# Side-chain edits to a minibinder against a response regulator receiver protein

The surface that the binder covers on its target, a response regulator receiver protein from Actinomycetota, is formed by one face of a helix near the N-terminus and by neighbouring loops. It mixes leucine, valine, proline and methionine side chains with polar and charged ones. The binder is a helical minibinder of 85 residues.

Target sequence: MARTVLVVDDEPHLRELAALSLERVGGFAVLTAGSAEECLAAVAEHGPDLVLLDAMMPGTDGPGTLARLRAAPAGAAVPVVFLTASVQRHQVAQLGALDVLGVLSKPFDPMELSAQVCGLAGWHGP

Starting binder sequence: SPSFEELIDEILREHGREPRDLVRSVRSGEYPSDESREYAIIVLEVLKASEELRVRQNEGDEELREKYRRKVEAAERLIEELRRM

Here is the predicted structure of the unmutated complex.
């Protein structure tokens, strides 16, 4: 059975591209969320195998969303990968020091995103 | 202005992930199987969405936005043609 990835990004076009990439190229089942609140609800309801989490969102940002996930039983252990537009090494390092599998950059190559997720998760496929 | 074929070639080349068989099929219009045609549609849909994002990300550079817009239109047309086959 295919693993489920939850894509969390407030920008609807980027969210759609990531979802299309993971689903069509990667063969993953994909859920989407546009906010921290939607992310928490989706994790509690669906139990995705990984959350691809935008580092920068209005209201509660990526690090804040991660903290809220870890405080809730349903999100305590779910693997998280950040997606960030930052090119600053110290900012990427700060994100990578949180309880995440890694940090991927924006813009991403839509033909490579699934392989990058698999590499960070230790998966051989969906 | 660039031709339809040139725009499609640019889309496929810029993303660097096209299989050689896909490029040959797109240029010739001949697909070895329904599966190869369906795969071409998937790749084009993903690359079209990537070009659409580039249009939105380049606010303030109208020459660049128009370049990406023409690629979006070319991809849309090819996808429609493949679906009719």
């Amino acid at each position: 059975m295919a693993r489920t990835v939850l894509v969390v990004d407030d920008e609807p076009h980027l969210r759609e591209l990531a979802a299309l990439s993971l689903e069509r190229v990667g063969g993953f089942a994909v859920l989407t969320a546009g906010s921290a609140e939607e992310c928490l609800a989706a994790v509690a309801e669906h139990g995705p195998d990984l959350v691809l989490l935008d580092a920068m969102m209005p209201g509660t940002d990526g690090p804040g969303t991660l903290a809220r996930l870890r405080a809730a039983p349903a999100g305590a252990a779910v693997p998280v990968v950040f997606l960030t537009a930052s090119v600053q090494r110290h900012q990427v390092a700060q994100l990578g020091a949180l309880d995440v599998l890694g940090v991927l950059s924006k813009p991403f190559d839509p033909m490579e995103l699934s392989a990058q997720v698999c590499g960070l998760a230790g998966w051989h496929g969906p | 202005s660039p031709s339809f074929e040139e725009l499609i070639d640019e889309i496929l080349r810029e993303h660097g992930r096209e299989p050689r068989d896909l490029v040959r099929s797109v240029r010739s219009g001949e697909y070895p199987s329904d599966e190869s045609r369906e795969y071409a549609i998937i790749v084009l849909e993903v690359l079209k969405a990537s070009e659409e994002l580039r249009v939105r990300q380049n606010e303030g550079d109208e020459e660049l936005r128009e370049k990406y817009r023409r690629k979006v239109e070319a991809a849309e047309r090819l996808i429609e043609e493949l679906r009719r086959m």

All structures and effects on binding described here are computed, and none is measured. Each trial edits the baseline, meaning the best design so far, and is compared with it. The first baseline is the starting design, which the prediction cannot place confidently on the target.

## 1. P19→N

P19 lies in the binder's second helix, and without a reliable starting pose it has no assignable contacts. All told, the P19→N variant is predicted to bind the target more strongly, and it becomes the baseline.

The binder now takes a defined position, with N19 just brushing target M111. So light a contact hardly explains the gain. Proline restricts the backbone and lacks an amide hydrogen, so replacing it may instead help the binder's own helices settle.

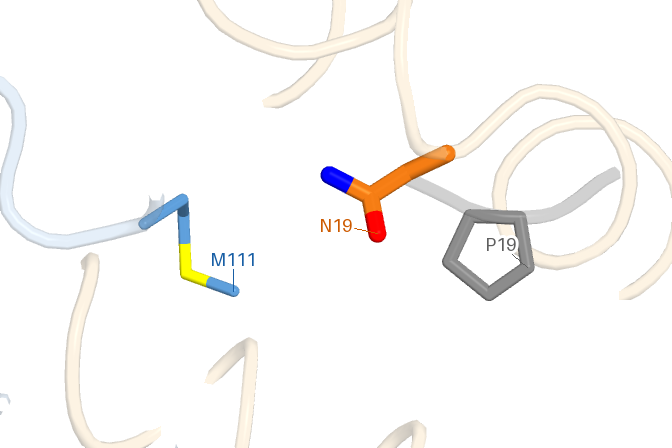
P19→N near target M111, with the old side chain in gray, the new one in orange and target residues in blue. Here and below, any dashes link polar atoms that lie close in one sampled model; a bond that most other predictions lack is treated as absent in the text.

## 2. S50→N

S50, in the binder's third helix, rests against target L17. With S50→N introduced, predicted affinity rises, and the edit is carried forward.

N50 keeps the contact with L17 and also reaches target P110. The longer side chain probably fills space that serine leaves open between the target's helix and loop.

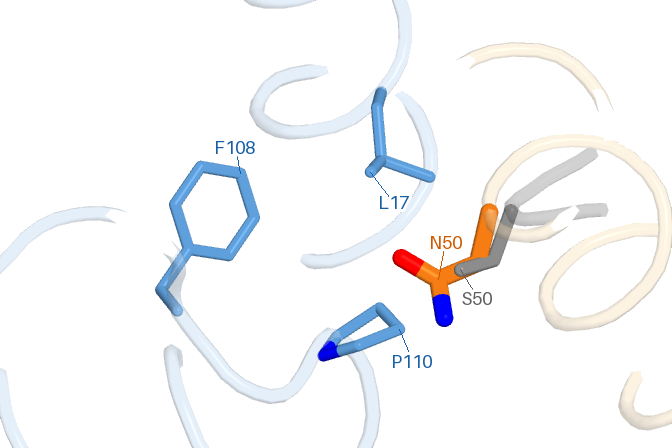
S50→N with target L17, F108 and P110.

## 3. H15→W/Y39→W

H15, in the binder's first helix, hydrogen-bonds to target D109 and packs against D109 and M111. Y39, in the third helix, only grazes M111. In a word, the prediction for H15→W/Y39→W is worse, and by a wide margin, so the baseline stands.

The variant has no reliable pose. Tryptophan may be too bulky beside this loop or unable to reproduce the histidine's hydrogen bond, but the two edits cannot be separated.

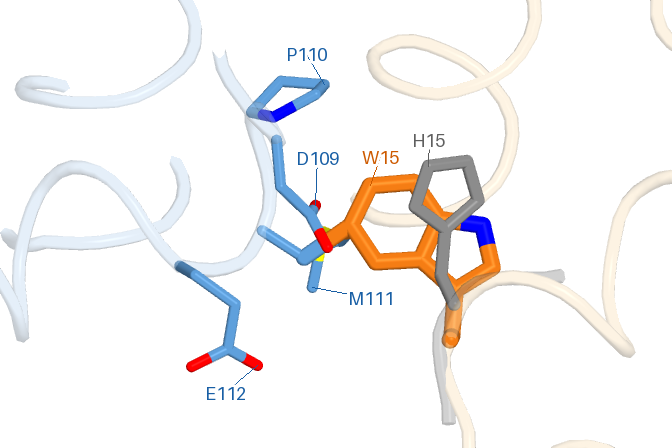
H15→W beside target D109, P110, M111 and E112.

## 4. E45→D

E45, in the binder's third helix, makes glancing contact with target L20. Applied to this binder, E45→D is predicted to be highly detrimental to binding, and it is dropped.

The binder can no longer be placed with confidence. Aspartate keeps the charge but is one methylene shorter, which suggests that reach matters here, although the faint L20 contact does not account for so large a loss.

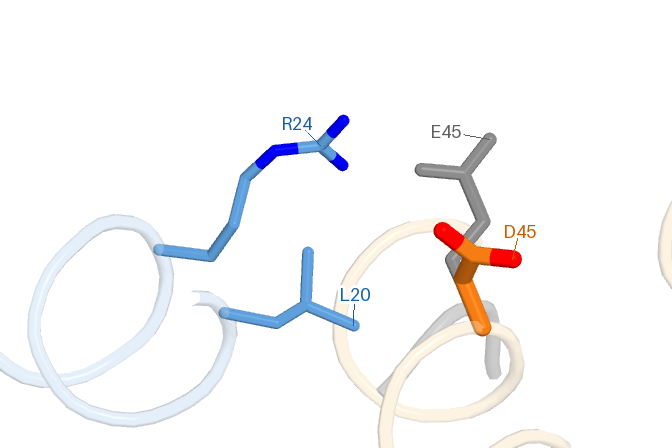
E45→D with target L20 and R24.

## 5. A49→L

One turn further along the same helix, binder A49 lightly touches target L17 and L20. A49→L greatly weakens predicted binding and is not kept.

No dependable pose remains. Leucine would seem to suit these nonpolar neighbours, but the two helices probably approach too closely to admit it.

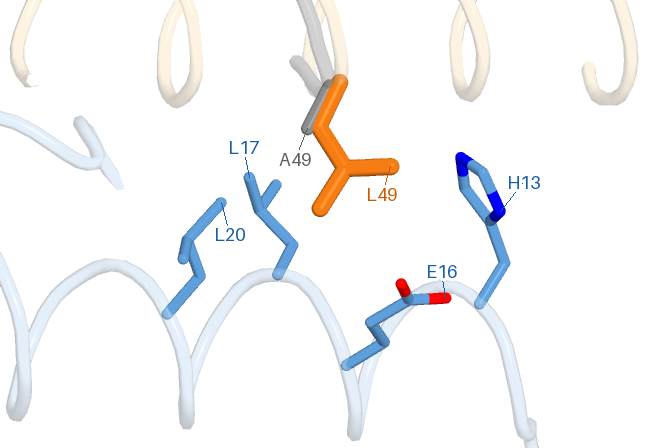
A49→L facing target H13, E16, L17 and L20.

## 6. H15→Y

This edit changes binder H15 alone, the residue that hydrogen-bonds to target D109 and lies against D109 and M111. On balance, the H15→Y variant is expected to bind more weakly, and histidine stays.

Y15 packs against target D109 and P110, but the hydrogen bond and the M111 contact are gone. A larger ring can evidently be housed, yet it seems to lack histidine's well-placed donor, as may also be true of tryptophan in trial 3.

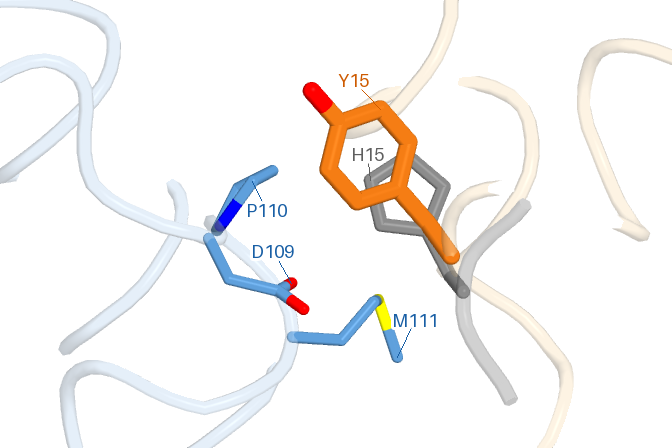
H15→Y with target D109, P110 and M111.

## 7. E45→D/L47→I

Both positions lie in the binder's third helix, where E45 skims target L20 and L47 packs against target M111. With E45→D/L47→I introduced, computed affinity falls sharply, and neither edit is retained.

The prediction finds no convincing pose. Because E45→D does the same alone, the trial shows only that isoleucine at position 47 does not rescue it.

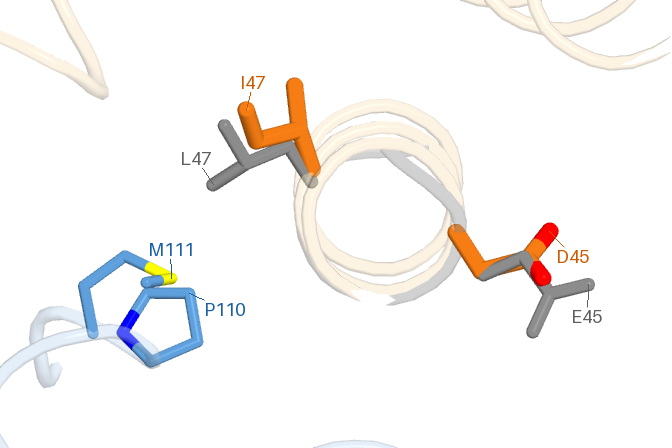
E45→D/L47→I laid onto the earlier design's pose, with target P110 and M111.

## 8. A49→E

Binder A49, in light contact with target L17 and L20, is here replaced by an acidic residue. The predicted verdict on A49→E is much worse, and alanine remains.

The pose is again undefined. Glutamate would press a charge against leucines, but since nonpolar leucine also fails at this position, size is the simpler common explanation.

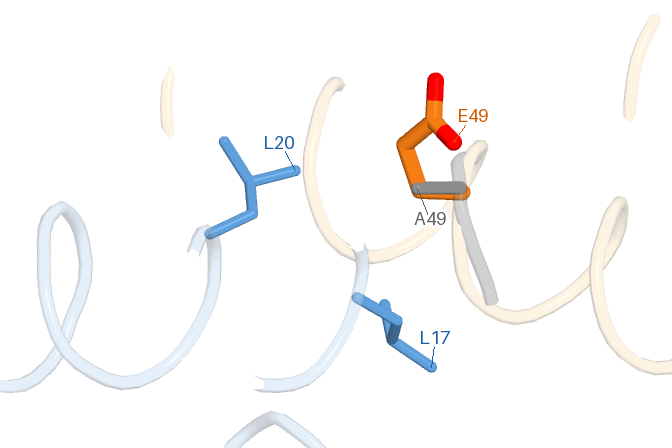
A49→E laid onto the earlier design's pose, with target L17 and L20.

## 9. L44→M/K67→Y

Neither L44, in the binder's third helix, nor K67, in its fourth, has a persistent contact with the target. In this binder, L44→M/K67→Y is predicted to be strongly beneficial, and both edits enter the baseline.

The new residues make no steady target contact either, but binder V46 now packs against target M111. Altered packing within the binder may seat the third helix better, though neither edit can be credited alone.

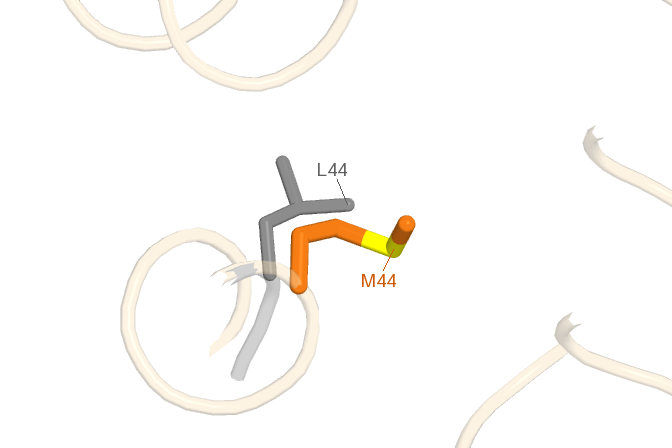
L44→M, with no target residue close enough to be drawn.

## 10. E14→Q/E45→A/L53→I/Q57→L

In the binder's first helix, E14 grazes target D109. In the third, E45 now forms a salt bridge with target R24, L53 packs against target H13 and L14, and Q57 brushes L14. Together the four edits severely weaken modelled binding, and all are discarded.

No reliable pose is found. Alanine cannot make the salt bridge, and isoleucine's branch near the backbone may fit poorly where leucine sits. Both are plausible causes, but neither is isolated.

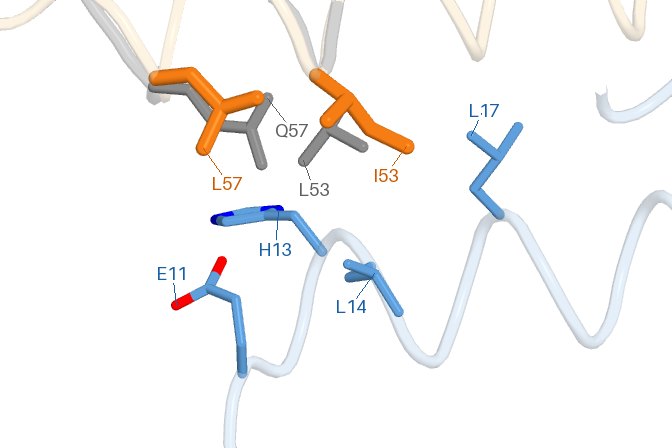
L53→I/Q57→L laid onto the earlier design's pose, with target E11, H13, L14 and L17.

## 11. S1→M/R69→E

S1 is at the binder's N-terminus and R69 is in its fourth helix, both without lasting target contacts. Overall, the S1→M/R69→E variant is predicted to bind more weakly, so the baseline is unchanged.

Neither new residue engages the target, yet binder V46 loses the M111 contact gained in trial 9. The effect appears indirect, perhaps a small change in how the third helix sits.

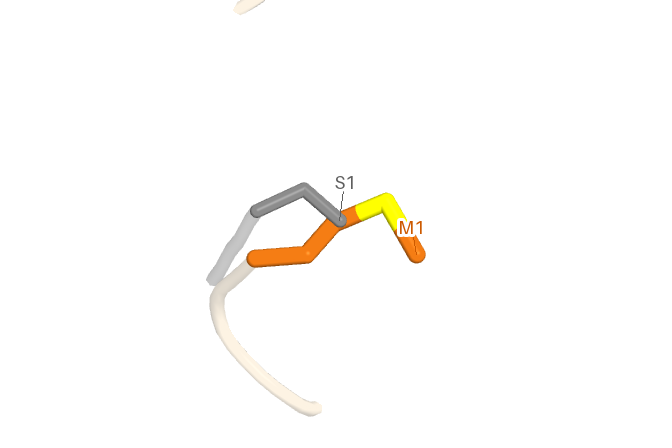
S1→M, with no target residue near enough to be shown.

## 12. R13→G/E18→G

Binder R13 and E18, in the first and second helices respectively, have no consistent contact with the target. With R13→G/E18→G introduced, predicted affinity drops steeply, and the pair is rejected.

The binder loses its defined pose, which interface contacts do not explain. Glycine favours helices poorly, and placing one on either side of H15 may loosen the structure that presents this residue to the target.

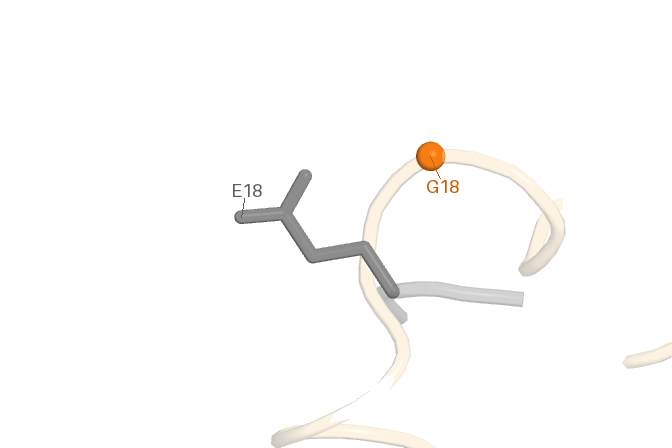
E18→G laid onto the earlier design's pose, with no target residue within drawing range.

## 13. E10→D/R17→E/D21→E/V72→A

Binder E10 is in the first helix, R17 and D21 are in the second, and V72 is in the fourth. None touches the target steadily. Summed up in a word, the prediction for this set is better, and all four edits are carried forward.

The replacements also lack steady target contacts, so the interface offers no explanation. A more negative binder surface or adjusted internal packing could contribute.

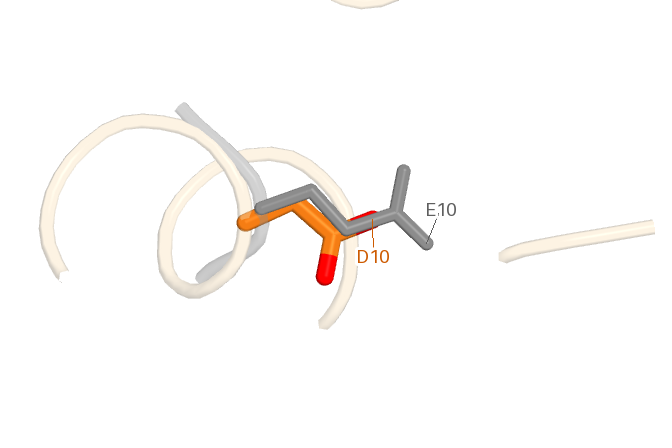
E10→D, with no target residue close enough to appear.

## 14. E45→I/A49→N/L53→I/R56→K

These edits run along the binder's third helix. E45 pairs with target R24, A49 lightly touches target L17 and L20, L53 lies against target H13 and L14, and R56 both hydrogen-bonds to H13 and packs against it. Applied together, the edits are predicted to be very harmful to binding, and none is adopted.

The variant cannot be confidently positioned. It removes the acid at 45, enlarges 49, reshapes 53 and replaces the guanidinium group at 56, and any of these could be responsible.

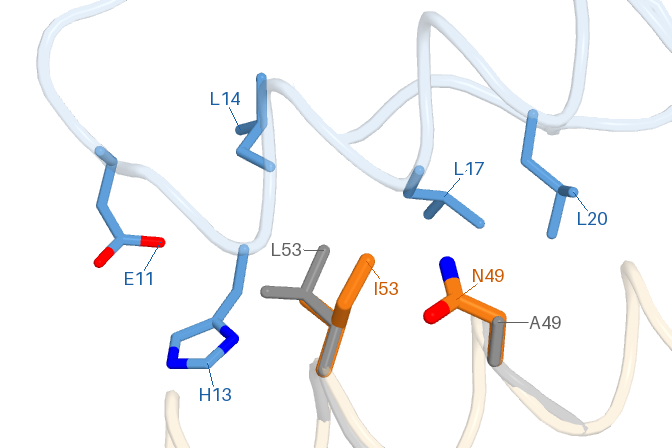
L53→I/A49→N laid onto the earlier design's pose, with target E11, H13, L14, L17 and L20.

## 15. E45→Q

Binder E45, the salt-bridge partner of target R24, is exchanged for its neutral amide counterpart. E45→Q greatly weakens predicted binding, and glutamate is kept.

Q45 makes only marginal contact with target L20 and R24, and the salt bridge is lost. Glutamine retains the length without the charge, whereas aspartate, tried on an earlier baseline, retains the charge without the length. The position appears to need both.

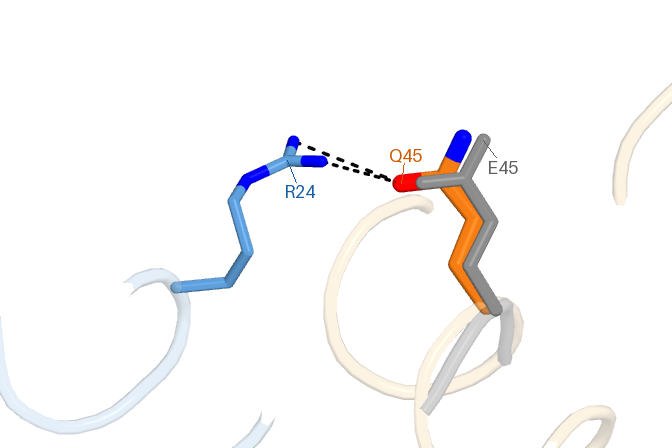
E45→Q beside target R24.

## 16. V43→K

V43, in the binder's third helix, packs against target M111. All told, the V43→K variant is predicted to bind far more weakly, and it is set aside.

K43 still lies against M111, so a lost contact is not the explanation. A flexible, charged lysine is probably a poorer partner for methionine than compact valine, and may be costly to shield from water.

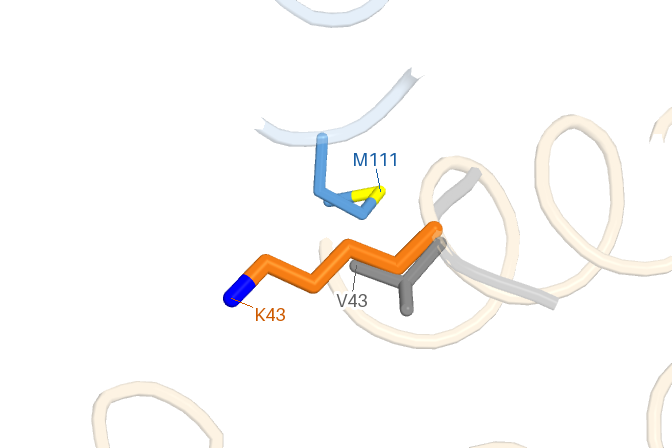
V43→K against target M111.

## 17. L53→E

Binder L53 sits against target H13 and L14, at the start of the target's helix. With L53→E introduced, computed affinity falls heavily, and leucine stays in the baseline.

The binder shifts to a different pose. E53 packs against target A85 and forms a salt bridge with target K106, but also comes close to the like charge of target D54, while binder H15 loses its packing on target D109. The new ion pair apparently cannot compensate for the repulsion and the lost nonpolar fit.

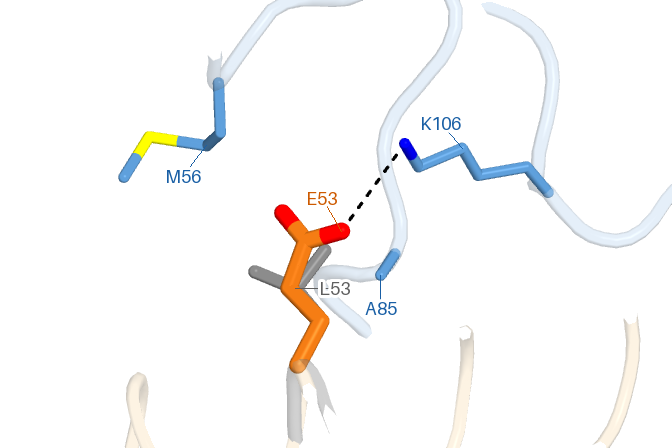
L53→E with the old binder laid onto the new pose, showing target M56, A85 and K106.

## 18. V46→Y

V46, in the binder's third helix, nestles among target L20, V25, P110 and M111. Put briefly, the prediction for V46→Y is far worse, and the edit is not retained.

No trustworthy pose survives. The hollow between the target's helix and loop seems to suit valine, and a tyrosine ring probably forces the surfaces apart.

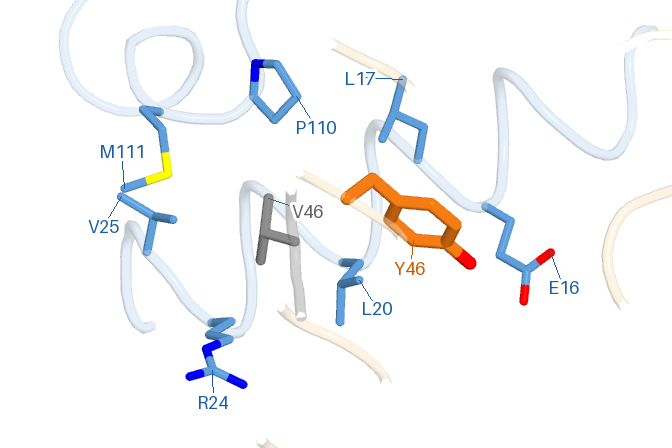
V46→Y among target E16, L17, L20, R24, V25, P110 and M111.

## The resulting design and what the target favours

The best design is the baseline established in trial 13, carrying E10→D/R17→E/P19→N/D21→E/L44→M/S50→N/K67→Y/V72→A. It has a confidently modelled interface and is predicted to bind far better than the starting design.

Final binder sequence: SPSFEELIDDILREHGEENRELVRSVRSGEYPSDESREYAIIVMEVLKANEELRVRQNEGDEELREYYRRKAEAAERLIEELRRM

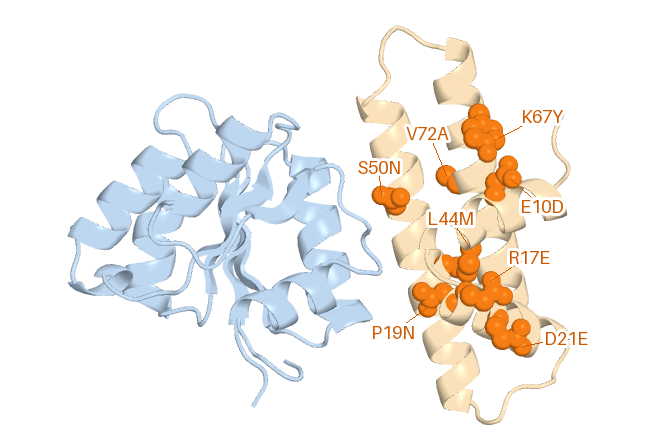
The final complex, with the target in pale blue, the binder in pale orange and side chains that differ from the start as orange spheres.

The predictions favour a helix laid closely between the target's N-terminal helix and its D109–M111 loop. At the centre they favour compact nonpolar side chains on the binder: V46 in the hollow formed by target L20, V25, P110 and M111, and V43 and L47 against M111. Binder position 49 does best as alanine, N50 spans target L17 and P110, and L53 covers target H13 and L14.

Around this centre, the favoured polar groups have a particular reach and chemistry. Binder H15 hydrogen-bonds to target D109, and E45 pairs with target R24, against which binder I42 also packs. Binder R56 hydrogen-bonds to target H13, although, like I42 and L47, it is never tested alone.

The predictions disfavour added bulk at binder positions 46 and 49, lysine at 43, glutamate at 53, a larger ring at 15, and a shorter or neutral residue at 45. Away from the interface, they disfavour the pair of helical glycines and prefer asparagine to proline at 19. Edits there shift predicted binding in both directions, so the fold that supports the contacts deserves as much attention as the contacts themselves.